# An antibody Fv against a Thermoproteaceae polymerase beta nucleotidyltransferase domain-containing protein

Target sequence (residues cited without a prefix): MRLVYRIDVETALERIRPILSKRRLAVLFGSALYSQEVHDIDILIDGRDLEEALRLAAELELAIRAPADVVPLELAPPCLVAEALAKGVIITADPDYLDGAAYLAVGQCQDLLLKLREVGIIL

Starting Fv (heavy chain H:, light chain L:, each numbered sequentially): VH: QVQLVQSGAEVKKPGASVKVSCKASGYTSTYYSIHWVRQAPGQGLEWMGETRGNVSFTTYNEKFKGKATMTRDTSTSTAYMELSSLRSEDTAVYYCTIMGLKRQYFDYWGQGTLVTVSS VL: DIVMTQTPLSLSVTPGQPASISCRSSQSLVDYYGNNDLEWYLQKPGQSPKLLIYKASNRYSGVPDRFSGSGSGTDFTLKISRVEAEDVGVYYCFQNHLFPPTFGQGTKLEIK

In silico complex, binder last:
Amino acid sequence: MRLVYRIDVETALERIRPILSKRRLAVLFGSALYSQEVHDIDILIDGRDLEEALRLAAELELAIRAPADVVPLELAPPCLVAEALAKGVIITADPDYLDGAAYLAVGQCQDLLLKLREVGIIL
Amino acid sequence: QVQLVQSGAEVKKPGASVKVSCKASGYTSTYYSIHWVRQAPGQGLEWMGETRGNVSFTTYNEKFKGKATMTRDTSTSTAYMELSSLRSEDTAVYYCTIMGLKRQYFDYWGQGTLVTVSS
Amino acid sequence: DIVMTQTPLSLSVTPGQPASISCRSSQSLVDYYGNNDLEWYLQKPGQSPKLLIYKASNRYSGVPDRFSGSGSGTDFTLKISRVEAEDVGVYYCFQNHLFPPTFGQGTKLEIK
């Protein structure tokens, strides 16, 4: 069973920004940008440390009183990363890190989509 | 009410530079971005780049890297776009537009700034 | 870059008649959540562009219900059920699905 939470995104951002402020990258993405009623808040962060991501998710959950899903950028699908960086709310970023991550994710996503079209899985 | 007001029309000679301003007012969110869109005479719209409001991060369309420099003064809620080494093909109307917190669409547009480059 | 191709490029319509504008993208615009990242803008003569439709089919606040958007993936359509004189201008489709964001070439709508 998936509970639905009503979240004011501006309030949530105020509460979680101090927790994420020292990251090289933290981005709010996902359904919270399109609805006030969500199952969780999705956060993309720098790196590949899943254990750290899980600890951050627990800390964020306490701050916003709703579930949080923290995704390390290097462990995420490239098309998800590209979308999050293009359409998400950047909470904090090192500009050079963000630029490099965006360039790489877009290229990897386009390459994946091209390969899937070549084999006829997608149009 | 949200309003984007751009600086006035400019006439420049080739080789000069121009700096267009875009002042945003009436916006309640701190998480918005300012985008720049070009429209050459009689032609369509081209996305040039964006400056995100809560970080010092600017993303350029590759076509305009080296031509455009986009900056933002958060204390005055004003975005700037500077065009360098102007050529006749840079003659266009330049729009600023805003993408709010949810980053879904361009809901507010400036009135446009005509930059004319002629010898 | 995602290429956005509009047809027709020009359209002349008798007032009260329907109009239909097609937009085709070179790649799917379906995002990770199943939304179609396709917008329609109208630029009336001498004015800045104004948003009509977002997410392929949602009318922006204040847009008359004679405007409707449809389609998915790579093929999208804007329909005007009964064209009025105030609808003249250039219609653009737009994607912000993959960087860089791109517009279609525009479709000029005129009254006969």

All structures and binding effects are computed, not measured, and may be mistaken.

## CDR-H1 and CDR-H2

Step 1 makes the swap H:Y31->R in CDR-H1, where the tyrosine rests on target residues L13 and V89 and hydrogen-bonds to R17. The mutant is classified as strongly affinity-reducing in the prediction, and the starting design remains the incumbent, the best design so far. The model cannot place the complex reliably. Arginine probably fits poorly because it removes an aromatic ring from a hydrophobic patch and brings positive charge near R17.

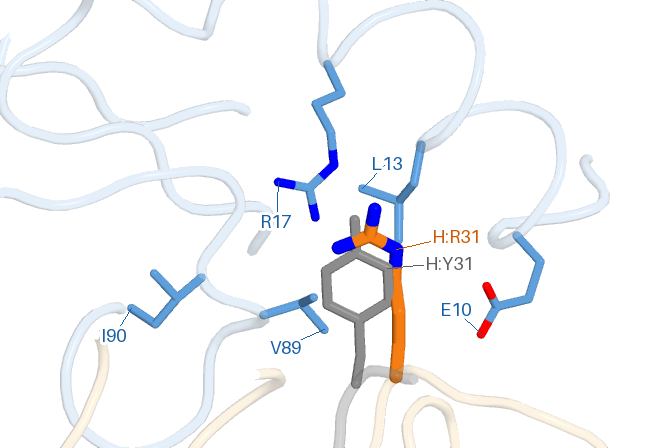
The swap H:Y31->R near target E10, L13, R17, V89 and I90, with the old side chain in gray, the new one in orange and target residues in blue. Here and below, any dashes link polar atoms that lie close in one sampled model; the text counts only contacts that most of the models share.

Step 2 tests H:N54->L in CDR-H2. The asparagine hydrogen-bonds to the backbone of I90, in a target strand. Should this swap be made, recognition of the target is predicted to deteriorate, so it is dropped. Again, no dependable binding geometry emerges. A leucine side chain cannot form hydrogen bonds, which may leave the strand's backbone without a partner.

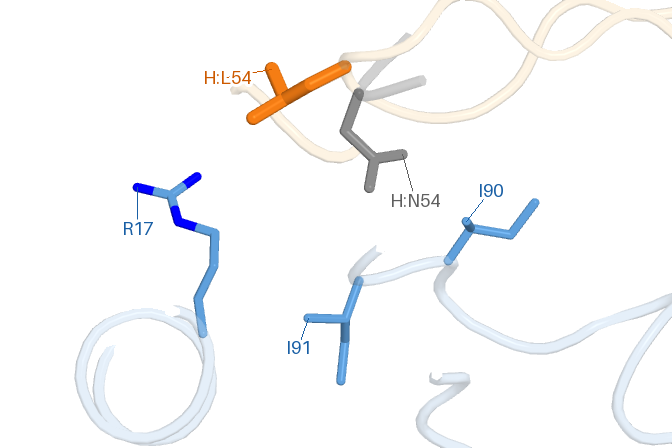
The swap H:N54->L beside target R17, I90 and I91.

## The E83 region, CDR-H3 and CDR-L2

Step 3 combines H:S56->D, L:D31->S and L:H97->L. The serine and histidine have no persistent target contact, while L:D31 in CDR-L1 lies against E83, another acid. With these swaps, the binder appears in the model to bind much more tightly, and all three enter the incumbent.

L:S31 only grazes E83, L:L97 in CDR-L3 now leans on it, and H:D56 brushes P95. Nearby, L:Y32 gains P77 and L:Y33 gains F29; on the heavy chain, H:R103 reaches V89 and H:F57 leaves P95. Relief of charge repulsion at E83 and added packing are plausible causes, but no swap can be credited individually.

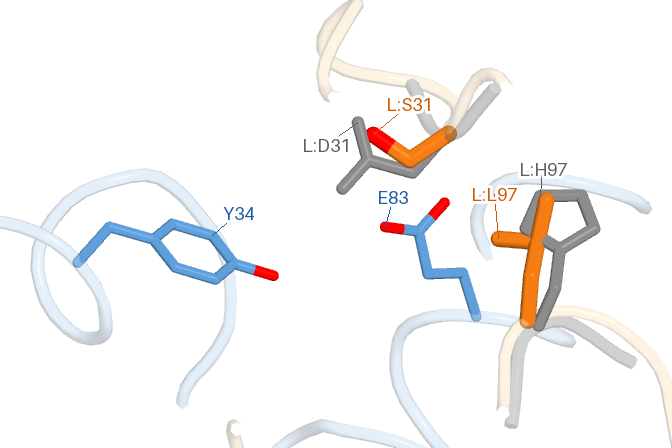
The swaps L:D31->S and L:H97->L with target Y34 and E83.

Step 4 introduces H:L101->N in CDR-H3, where the leucine contacts V9 and E10 on a target helix. Incorporating it is expected to reduce affinity, and the leucine stays. The asparagine hydrogen-bonds to E10 and touches V89, but leaves V9. Its neighbors also lose ground: H:K102 releases L33, and H:R103 loses its backbone bond to A86 and its packing against K87. New hydrogen bonds, here and elsewhere, apparently do not compensate for the lost nonpolar contact.

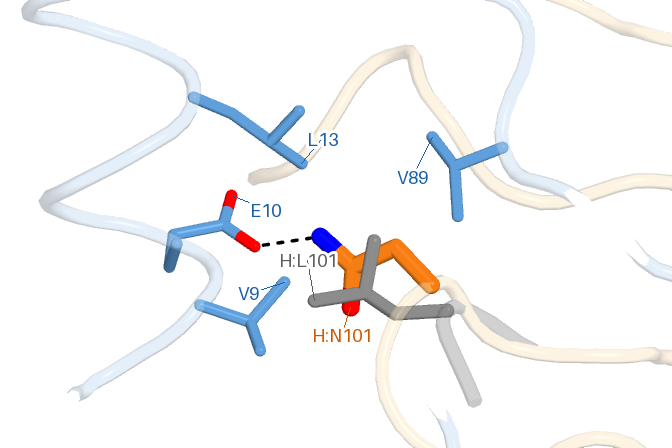
The swap H:L101->N among target V9, E10, L13 and V89.

Step 5 makes H:R103->T. This CDR-H3 arginine lies along K87, G88 and V89, hydrogen-bonding to the backbone of A86 and G88 and, through its own backbone, to K87. The predicted classification is affinity-reducing, and the swap is discarded. Threonine makes only glancing contact with L33, while H:R52 and H:Q104 lose bonds to the target backbone. The short side chain probably cannot reach the carbonyls available to arginine.

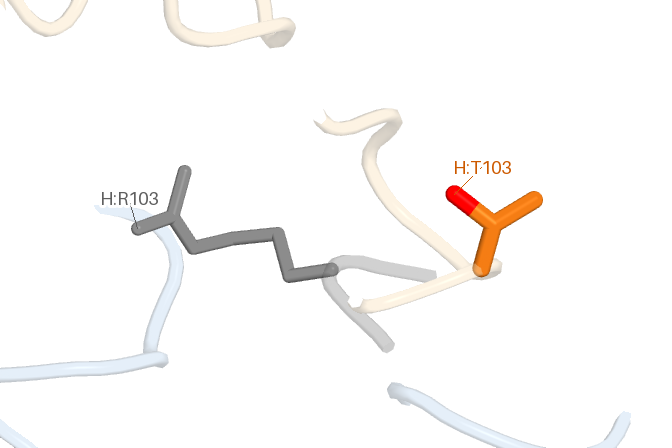
The swap H:R103->T, with the old binder overlaid on the new pose and no target residue near enough to draw.

Step 6 tries H:L101->D, again replacing the leucine that meets V9 and E10. Should aspartate take its place, modelled recognition deteriorates, and the incumbent stands. The new residue loses both partners and scarcely reaches V89. As with asparagine, a polar group seems a poor substitute for leucine, and the negative charge may also be unwelcome near E10.

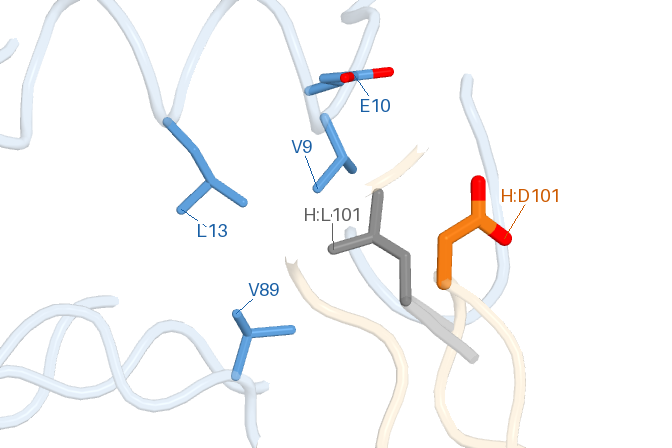
The swap H:L101->D with target V9, E10, L13 and V89.

Step 7 reverses a charge in CDR-L2 with L:K55->D. The lysine lies against Y34 but is also close to the positively charged K87. With this swap, the binder appears to bind less tightly in the prediction, so lysine is retained. Aspartate makes no lasting target contact and forms no salt bridge with K87. The long side chain's packing on Y34 is likely worth more than the nearby like charge costs.

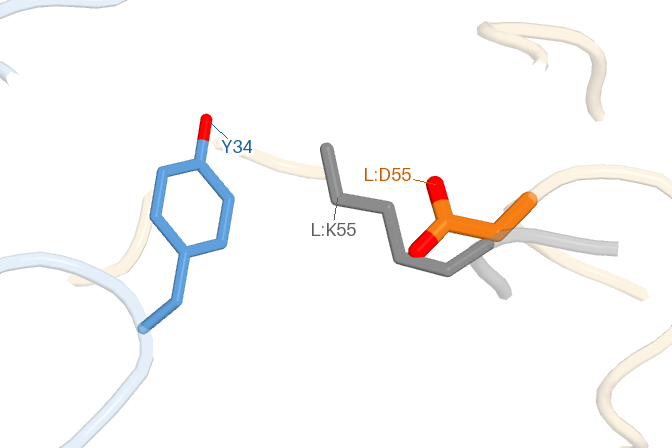
The swap L:K55->D next to target Y34.

## CDR-H2 and the light-chain loops

Step 8 enlarges a CDR-H2 ring with H:F57->W. The phenylalanine contacts L98 and D99 on a target helix. Incorporating tryptophan is predicted to boost affinity, and this design becomes the incumbent. The indole keeps L98, extends to I90 and A102, and hydrogen-bonds to D99. H:N54 also gains a bond to the I91 backbone, and H:V55 meets T92. Tryptophan seems to suit this site because it spans strand and helix while offering an NH group to the acid.

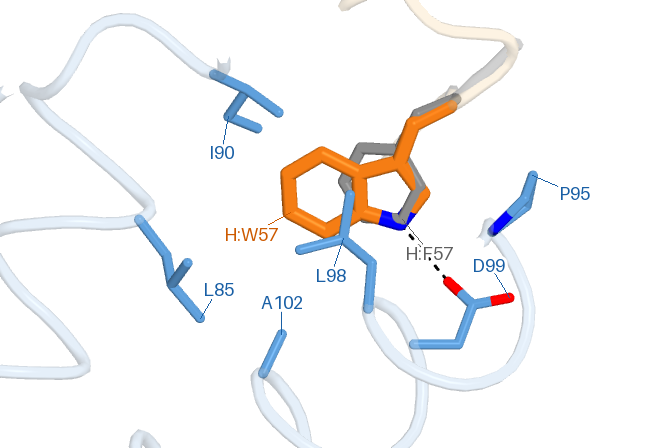
The swap H:F57->W among target L85, I90, P95, L98, D99 and A102.

Step 9 tests L:N96->Q in CDR-L3, where the asparagine only skims K87. The mutant is classified as affinity-neutral by prediction and is not adopted. Glutamine brushes A86 as well as K87, but its extra length appears to create no substantial interaction.

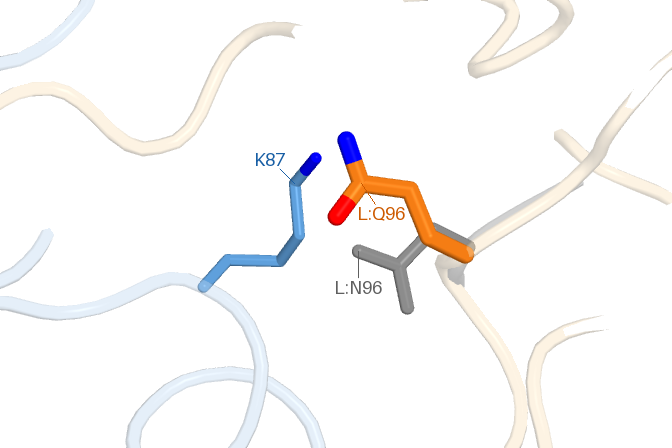
The swap L:N96->Q near target K87.

Step 10 combines H:N54->I, L:Y32->W and L:L97->I. H:N54 bonds to the backbone of I90 and I91, L:Y32 rests on L80 with a bond from its backbone to E83, and L:L97 contacts E83. Should all three swaps be made, recognition is expected to deteriorate, and none is kept.

L:W32 adds P77 and C79 to the tyrosine's contacts, and L:I97 still meets E83. H:I54, however, loses the hydrogen bonds and only grazes R17, I90 and I91. That loss is the likeliest cause given step 2, although the combination does not isolate it.

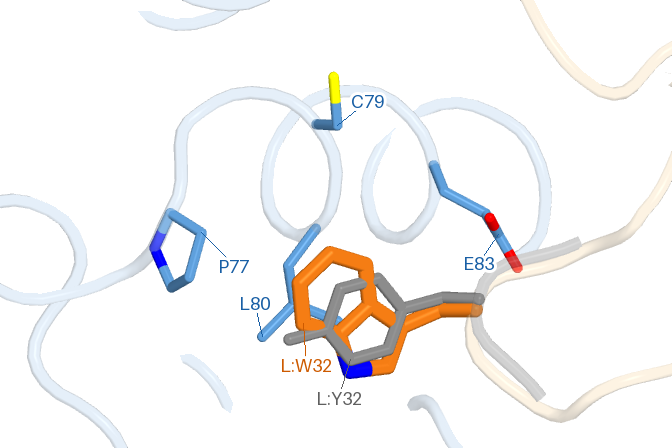
The swap L:Y32->W with target P77, C79, L80 and E83.

Step 11 adds a hydroxyl in CDR-L3 through L:F99->Y. The phenylalanine is in slight contact with V106 and Q110. With tyrosine, the binder appears to bind about as tightly in the model, and the incumbent is unchanged. The ring now settles against A86, and the adjacent L:L98 reaches A82. Either aromatic seems acceptable, with no evident partner for the hydroxyl.

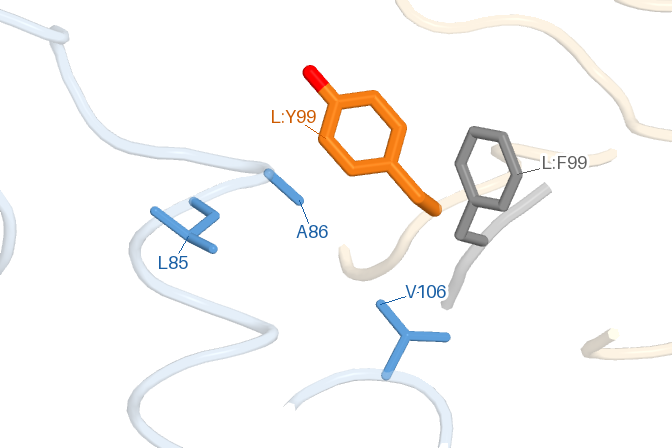
The swap L:F99->Y near target L85, A86 and V106.

## CDR-H3 and the light-chain periphery

Step 12 joins H:L101->H, H:Q104->W and L:Q27->M. H:L101 covers V9, E10 and V89; H:Q104 bonds to the L33 backbone and touches Y34; L:Q27 rests on R117. Incorporating the set is computed to reduce affinity, and it is rejected.

H:H101 has no stable target contact. H:W104 lies against L33 and K87 without the glutamine's hydrogen bond, L:M27 shifts to L113, and H:K102 loses L33. Losing the leucine's packing fits steps 4 and 6, but the other swaps may share responsibility.

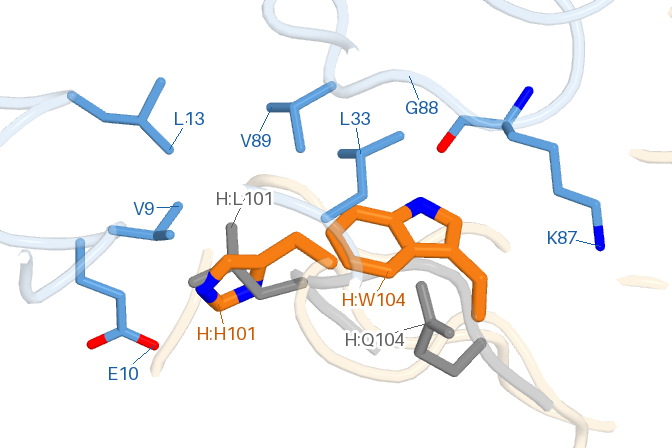
The swaps H:Q104->W and H:L101->H with target V9, E10, L13, L33, K87, G88 and V89.

Step 13 makes L:Y33->E in CDR-L1, where the tyrosine touches F29, G30 and L80. The predicted classification is affinity-neutral, and the tyrosine stays. Glutamate keeps only G30 and comes near the like-charged D42. Both changes look unfavorable, so the contacts do not explain this tolerance.

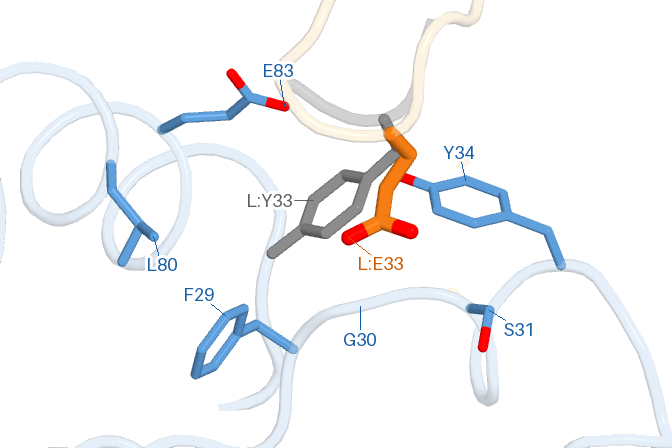
The swap L:Y33->E among target F29, G30, S31, Y34, L80 and E83.

Step 14 tries L:N35->W, replacing a CDR-L1 asparagine that just reaches Y34. Should the swap be made, predicted recognition continues essentially unaltered, so it is not carried forward. Tryptophan does stack up more contact with Y34, but perhaps too near the edge of the interface to matter.

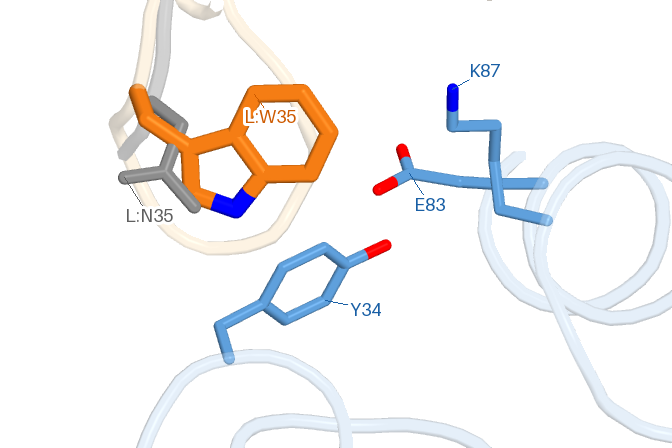
The swap L:N35->W with target Y34, E83 and K87.

Step 15 tests L:P100->T at a CDR-L3 proline with no regular target contact. With threonine, the binder appears to bind more tightly in the prediction, and the swap enters the incumbent. Threonine makes no regular contact either. Elsewhere, L:Y32 gains packing on C79 and E83 but loses its backbone bond to E83, L:L98 gains A82, L:Y33 leaves F29, and H:R52 loses its bond to G88. Removing proline may let the loop settle differently, though these mixed changes do not establish a cause.

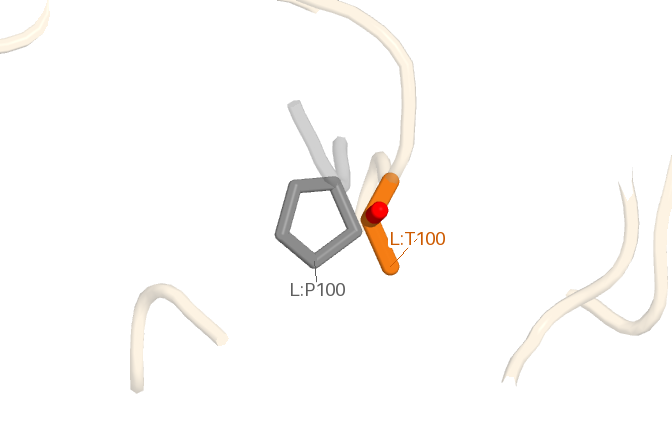
The swap L:P100->T, with no target residue close enough to show.

## The heavy chain at the V9 to R17 helix

Step 16 combines H:T30->K, H:V55->I and H:L101->I. H:T30 has no sustained target contact, H:V55 lies on I90, T92 and A93, and H:L101 covers V9, E10, L13 and V89. Incorporating these swaps is not expected to alter affinity appreciably, and the incumbent stands.

H:K30 approaches the like-charged R17, H:I55 keeps only I90, and H:I101 retains its partners except E10. H:R103 gains contacts with A86 and K87, while H:Q104 loses K87. Small gains and losses may cancel.

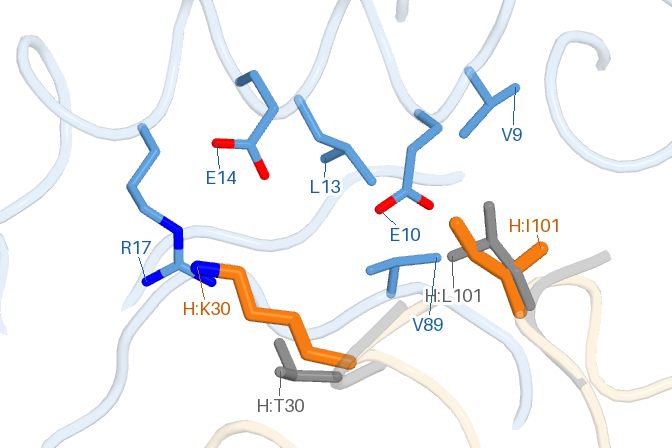
The swaps H:L101->I and H:T30->K with target V9, E10, L13, E14, R17 and V89.

Step 17 makes H:L101->I alone, at the leucine that meets V9, E10, L13 and V89. The mutant is classified as affinity-neutral in the model, and leucine is kept. Isoleucine gives up E10 but preserves V9, L13 and V89. Set against asparagine and aspartate, this suggests that aliphatic bulk matters more here than exact branching.

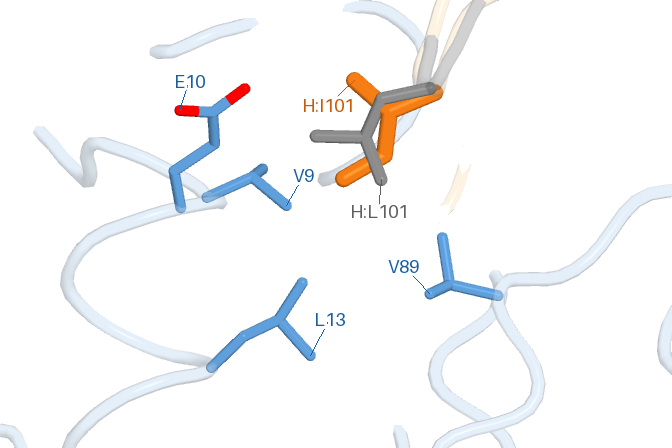
The swap H:L101->I beside target V9, E10, L13 and V89.

## The resulting design and the target's preferences

The best design overall is the incumbent from step 15, carrying H:S56->D, H:F57->W, L:D31->S, L:H97->L and L:P100->T. It is predicted to bind far better than the starting Fv, and its interface is modelled with confidence.

Final sequence: VH: QVQLVQSGAEVKKPGASVKVSCKASGYTSTYYSIHWVRQAPGQGLEWMGETRGNVDWTTYNEKFKGKATMTRDTSTSTAYMELSSLRSEDTAVYYCTIMGLKRQYFDYWGQGTLVTVSS VL: DIVMTQTPLSLSVTPGQPASISCRSSQSLVSYYGNNDLEWYLQKPGQSPKLLIYKASNRYSGVPDRFSGSGSGTDFTLKISRVEAEDVGVYYCFQNLLFTPTFGQGTKLEIK

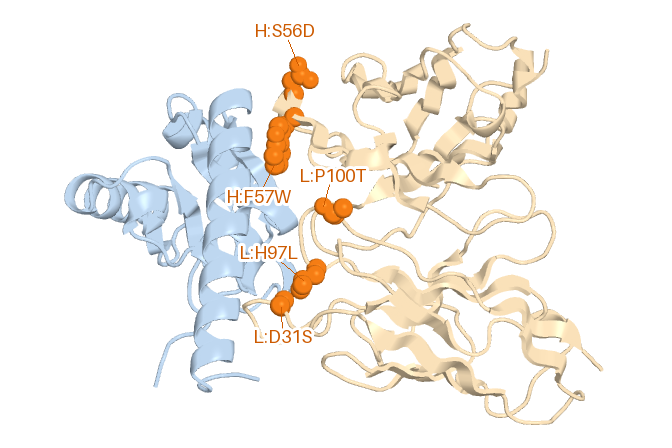
The whole final complex, with the target in pale blue, the binder in pale orange and side chains that differ from the start as orange spheres.

The predictions favor hydrophobic coverage of the target's V9, L13 and V89, supplied by tyrosine at H:31 and leucine or isoleucine at H:101. They favor tryptophan at H:57, which bridges I90, L98 and A102 and bonds to D99. The backbone from L85 to I91 calls for polar partners: asparagine at H:54, the untested arginine at H:52, and arginine at H:103, although that residue's contacts vary between models.

On the light chain, the predictions favor lysine at L:55 against Y34 and, indirectly, threonine at L:100. Serine at L:31 and leucine at L:97, both near E83, are supported only as a set with aspartate at H:56. The swaps tried at L:33, L:35, L:96 and L:99 make little predicted difference.

The predictions argue against arginine at H:31, small polar or acidic residues at H:101, aliphatic residues at H:54, and short replacements for H:R103 or L:K55. Removing a like charge or adding a contact is not enough in itself, particularly when it costs existing packing or a hydrogen bond to the target backbone.